Designing a minibinder against orotate phosphoribosyltransferase

Target, orotate phosphoribosyltransferase from Synergistota: MIENQEELRRRLEESGALQQGHFALSSGLHSGYYMQCALFLRFPGNASFAGKLLADSVRVLKPDFIVSPALGGLIVGHEVARHLCVPFIFCERREGLMQLKRFPHPDSGRFVVVEDVITTGGSSLETARVILSKGKVFWAATACIVDRSDGNACLPEPLISLWNVSFPNYSPEDCPYCKQGIPLTRPGSRNS

Starting binder: NKYYDAEFALRELRDLLFFLKYFIQKEEIDNEIINEIINELNEKLDEAEEKGLVDPEILKEMRAELKELTEAASKRPGFVFIPKSDQ

All structures and binding effects described here are computed, not measured.

1. Q: With the starting binder as the baseline, what does R11Q in its first helix do? A: The variant is predicted to bind far more weakly. Arg11 lies against target Phe138, hydrogen-bonds to the Trp139 backbone and forms a salt bridge with Glu157. With the shorter, uncharged glutamine, no reliable binding mode emerges, suggesting that arginine's reach and charge anchor this end of the helix.

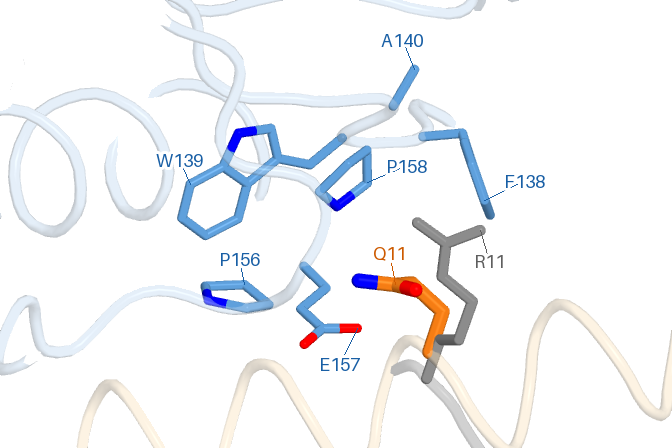
R11Q, with the old side chain gray, the new one orange and target residues, including Phe138, Trp139 and Glu157, blue. Each close-up shows one of several predicted models, with close polar atoms joined by dashes; the discussion ignores those that don't recur across predictions.

2. Q: How does E40L in the binder's second helix fare? A: It is predicted to be strongly deleterious. Glu40 pairs with the positive charge of Arg129 on a target helix. Leucine cannot make that salt bridge, which may be why the variant cannot be placed with confidence.

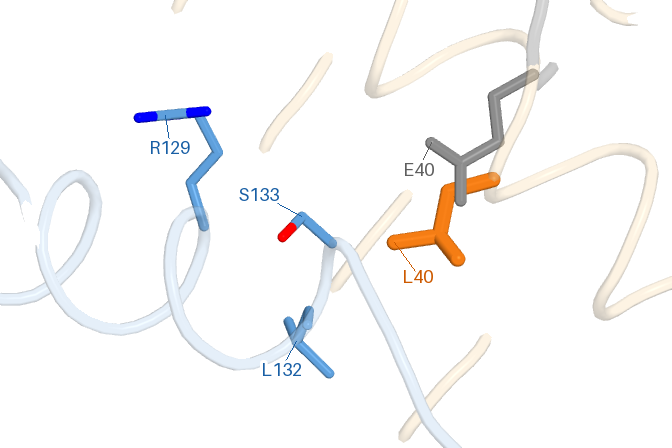
E40L beside target Arg129, Leu132 and Ser133.

3. Q: What follows from F18W in the binder's first helix? A: Much weaker binding is predicted. Phe18 rests on target Cys154, Leu155 and Pro156. Tryptophan leaves the complex uncertain, perhaps because its larger ring system does not fit against this stretch.

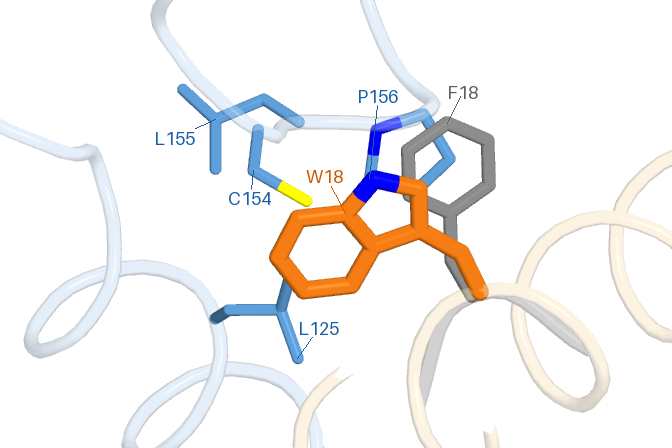
F18W overlaid on the baseline pose, with target Leu125, Cys154, Leu155 and Pro156.

4. Q: What does adding a hydroxyl through F19Y, in the same helix, do? A: The replacement is predicted to be highly deleterious. Phe19 nestles among target Leu125, Ala128, Arg129, Leu132 and Trp139. The variant has no dependable pose, and a likely reason is the cost of burying a polar group in this largely nonpolar patch.

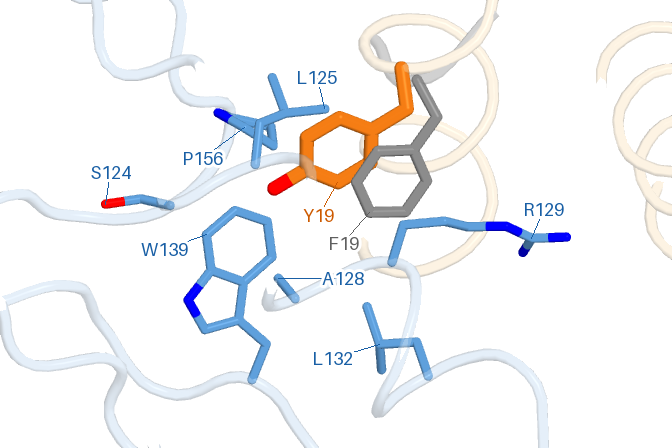
F19Y overlaid on the baseline pose, among target residues including Leu125, Ala128, Leu132 and Trp139.

5. Q: How does I33T in the binder's second helix compare with the baseline? A: It is predicted to be neutral. Ile33 touches Leu97 on a target strand, whereas the smaller, more polar threonine makes no lasting contact. That packing therefore seems to contribute little. The baseline keeps Ile33.

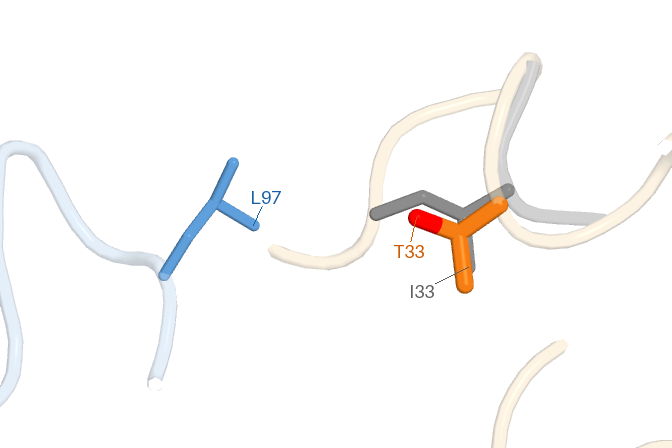
I33T beside target Leu97.

6. Q: What is the effect of F23R in the binder's first helix? A: The variant is predicted to bind much more weakly. Phe23 lies against target Glu126 and Arg129. Arginine could in principle pair with the glutamate, yet no convincing complex forms. Repulsion from Arg129 or loss of the ring's packing may be responsible.

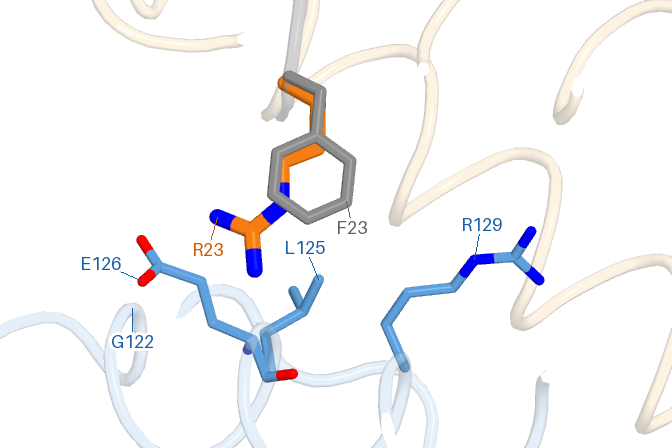
F23R overlaid on the baseline pose, with target Gly122, Leu125, Glu126 and Arg129.

7. Q: What happens with R14L, also in the first helix? A: A large loss of affinity is predicted. Arg14 forms a salt bridge with Glu157 in a target loop, and with leucine the binder's placement becomes unreliable. The positive charge may also help offset binder Asp15, which sits near the same glutamate.

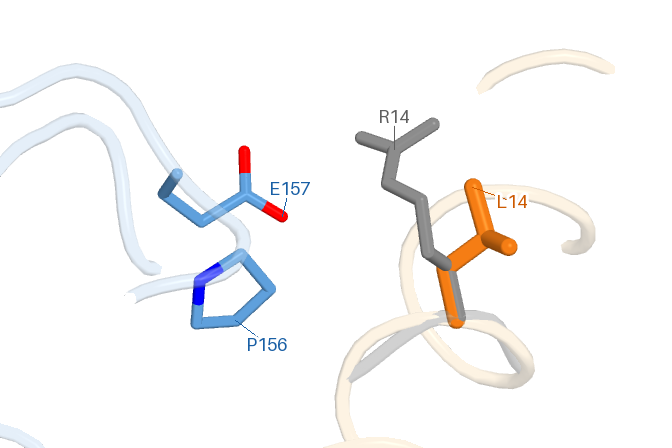
R14L overlaid on the baseline pose, with target Pro156 and Glu157.

8. Q: What does L66F in the binder's third helix do? A: It is predicted to be beneficial, and this variant becomes the baseline. Neither leucine nor phenylalanine makes a steady contact with the target here, so the contacts do not explain the gain. An effect on the binder's own packing is possible.

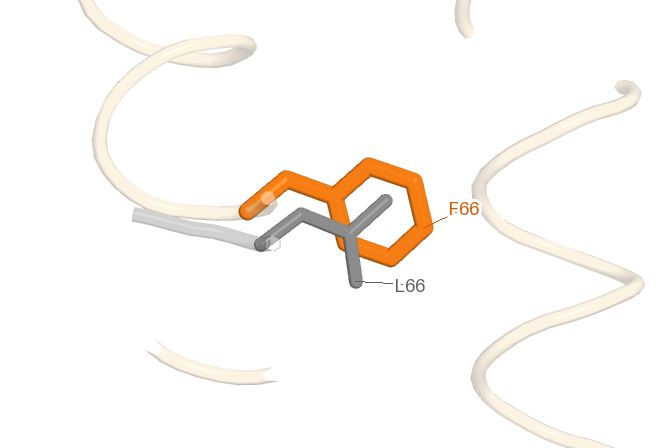
L66F, with no target residue near enough to be drawn.

9. Q: How do R11L in the binder's first helix and I33F and I37L in its second fare together? A: The combination is predicted to be strongly deleterious. In the baseline, Arg11 engages target Phe138, Trp139 and Glu157, while Ile33 and Ile37 only graze target Leu97 and Arg129, respectively. The variant has no trustworthy pose. Given R11Q, losing arginine is a plausible cause, but the replacements are not tested separately.

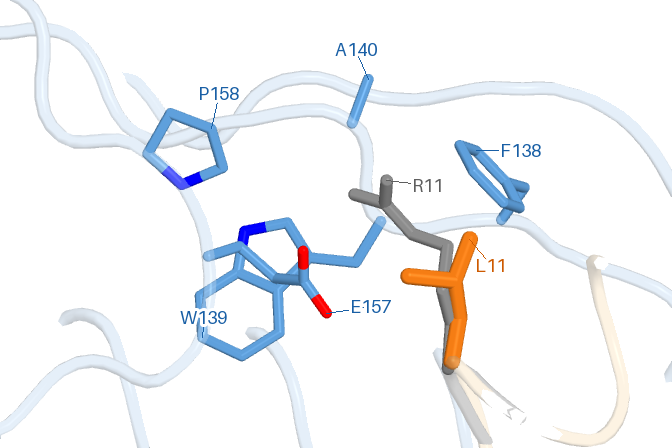
R11L overlaid on the baseline pose, near target Phe138, Trp139 and Glu157.

10. Q: What comes of D15S in the binder's first helix? A: Binding is predicted to be far weaker. Asp15 touches target Glu157 despite their like charges, whereas serine contacts target Trp139. Binder Lys21 gains contact with target Cys154, but binder Arg11 trades its salt bridge to Glu157 for a backbone hydrogen bond, and binder Glu40 loses its bridge to target Arg129. These losses may outweigh any relief from repulsion.

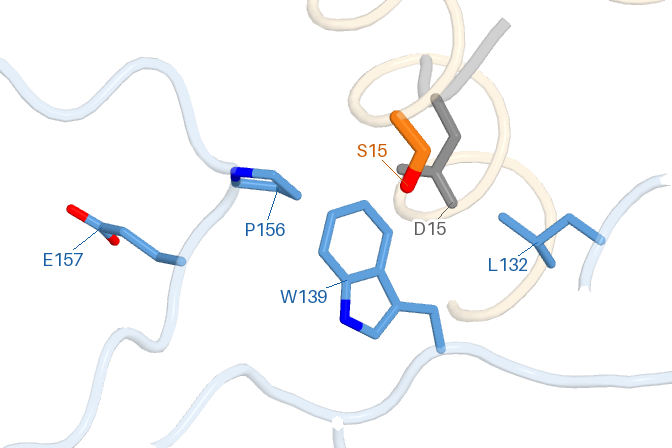
D15S with target Leu132, Trp139, Pro156 and Glu157.

11. Q: How does F23K in the binder's first helix perform? A: It is predicted to be highly deleterious. The ring's contacts with target Glu126 and Arg129 give way to an uncertain binding mode. As with arginine, a flexible cation seems a poor substitute for a flat, neutral surface against these side chains.

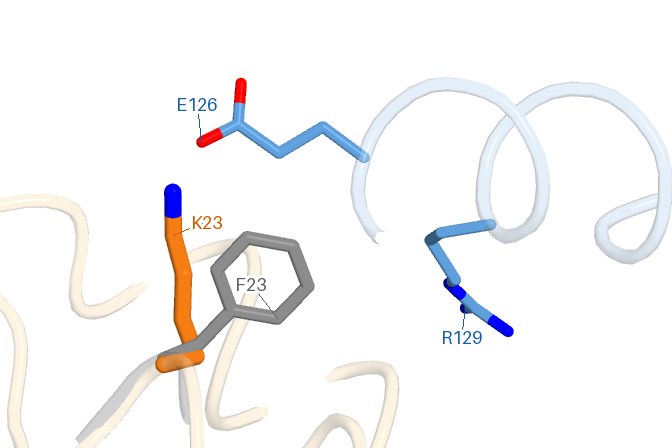
F23K overlaid on the baseline pose, with target Glu126 and Arg129.

12. Q: What does D15T, in the same helix, do? A: The variant is predicted to bind more weakly, though the drop is smaller than with serine. Threonine likewise contacts target Trp139 in place of Glu157. Binder Arg11 gains hydrogen bonds to the target backbone at Ala140 and Glu157 but loses its salt bridge. Target Arg129 pairs with binder Glu36 instead of Glu40, and binder Phe18 leaves target Leu125. Both replacements of Asp15 disturb the same salt bridges, hinting that it helps position the interface.

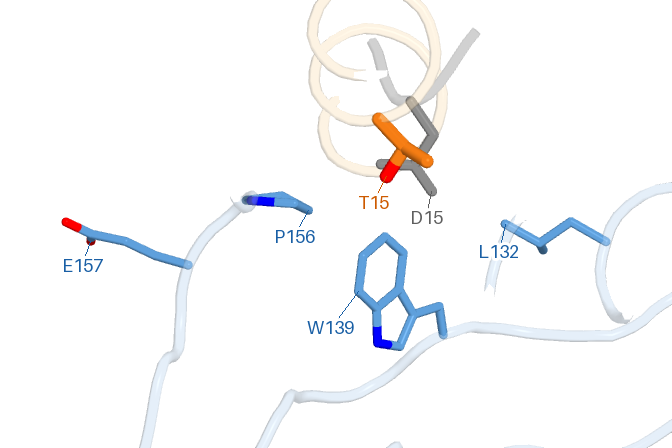
D15T with target Leu132, Trp139, Pro156 and Glu157.

13. Q: What is the effect of F18V in the binder's first helix? A: Tighter binding is predicted, and F18V joins L66F in the baseline. Valine keeps phenylalanine's contacts with target Leu125 and Pro156 while giving up Cys154 and Leu155. Together with F18W, this suggests that space is limited and a compact hydrophobic side chain lets the helix sit more comfortably.

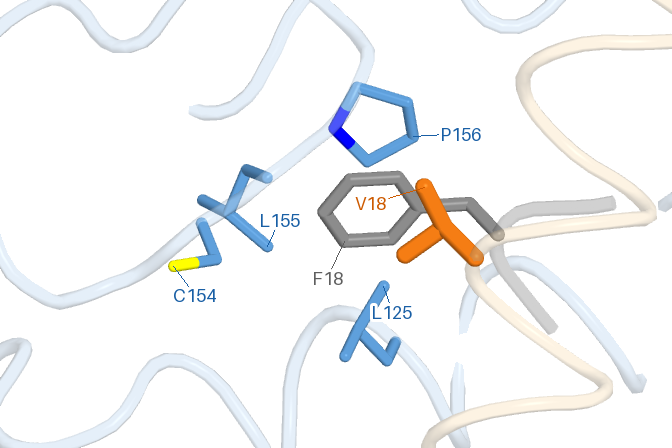
F18V with target Leu125, Cys154, Leu155 and Pro156.

14. Q: What follows from R11S in the binder's first helix? A: The replacement is predicted to be severely deleterious. Serine is probably too short to reproduce arginine's contacts with target Phe138 and Trp139, and it has no charge to offer Glu157. As in the earlier variants lacking Arg11, no reliable complex emerges.

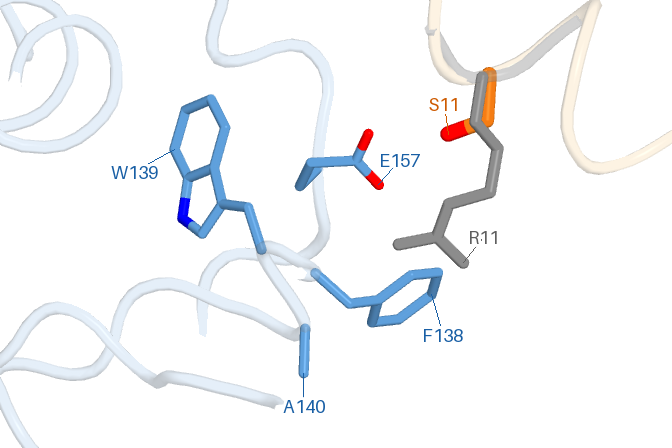
R11S with target Phe138, Trp139, Ala140 and Glu157.

15. Q: How do F8Y and E12V in the binder's first helix and D30Y in its second fare together? A: The variant is predicted to bind more tightly, and all three are carried forward. Tyr8 retains the ring contact with target Phe138, adds Lys136 and hydrogen-bonds to the Val137 backbone. Position 12 has no steady target contact before or after. Asp30 has none either, but Tyr30 rests on target Leu97 and hydrogen-bonds to Arg93, Glu126 and the Gly96 backbone. Elsewhere, binder Ile29 meets target Gly96 and Leu97, binder Glu36 pairs with target Arg129, and binder Val18 loses target Leu125. Tyrosine's ring and hydroxyl plausibly suit these partly polar surfaces, though no single replacement can be credited.

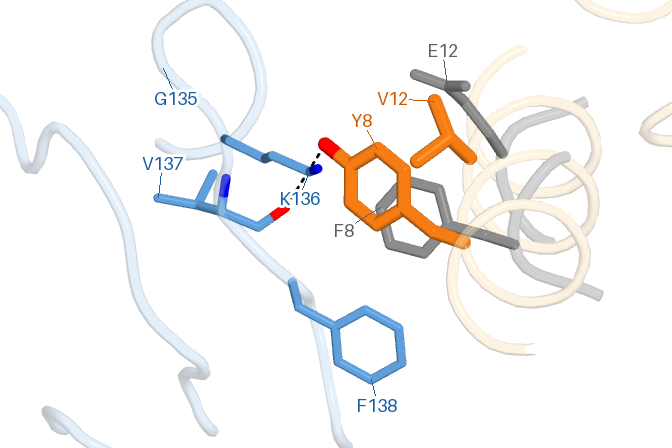
F8Y and E12V with target Gly135, Lys136, Val137 and Phe138.

16. Q: What does F19W in the binder's first helix do? A: It is predicted to weaken binding greatly. Phe19 fits among target Leu125, Ala128, Arg129, Leu132 and Trp139, whereas the tryptophan variant cannot be positioned with confidence. Alongside F19Y, this points to a pocket with little tolerance for extra bulk or polarity.

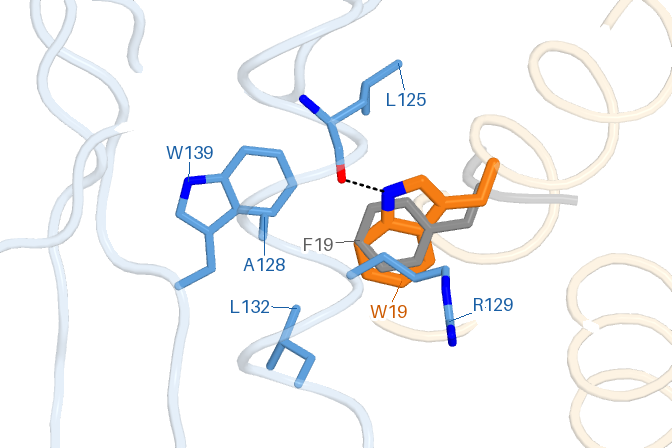
F19W with target Leu125, Ala128, Arg129, Leu132 and Trp139.

The best design is variant 15, carrying F8Y, E12V, F18V, D30Y and L66F. It is predicted to bind far more tightly than the starting binder, and its interface is modelled with confidence.

Final binder: NKYYDAEYALRVLRDLLVFLKYFIQKEEIYNEIINEIINELNEKLDEAEEKGLVDPEILKEMRAEFKELTEAASKRPGFVFIPKSDQ

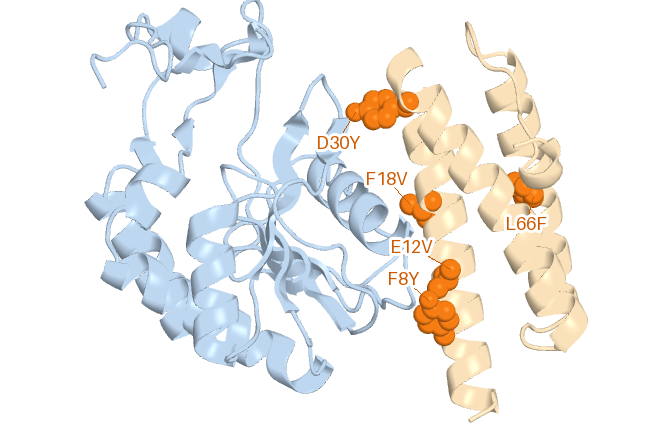
The final complex, with the target pale blue, the binder pale orange and side chains that differ from the start as orange spheres.

On the binder's first helix, the predictions favor arginine at 11, reaching target Phe138, Glu157 and the backbone of Trp139 and Ala140. They favor phenylalanine at 19 for the pocket around target Leu125, Leu132 and Trp139, phenylalanine at 23 against target Glu126 and Arg129, and a compact valine at 18 beside target Pro156. Binder Tyr22 hydrogen-bonds to target Glu126 but is never varied. Asp15 is preferred to serine or threonine, and Arg14 to leucine, although Arg14 is not among the final contacts.

On the second helix, the predictions favor glutamate at 40 facing target Arg129, while position 33 tolerates threonine. Tyr8, Val12 and Tyr30 are favored as a set, with the tyrosines extending the interface, and Phe66 is favored without any steady target contact. The computed results argue against removing the charges at binder positions 11, 14, 15 or 40, enlarging the rings at 18 or 19, and placing a positive charge at 23.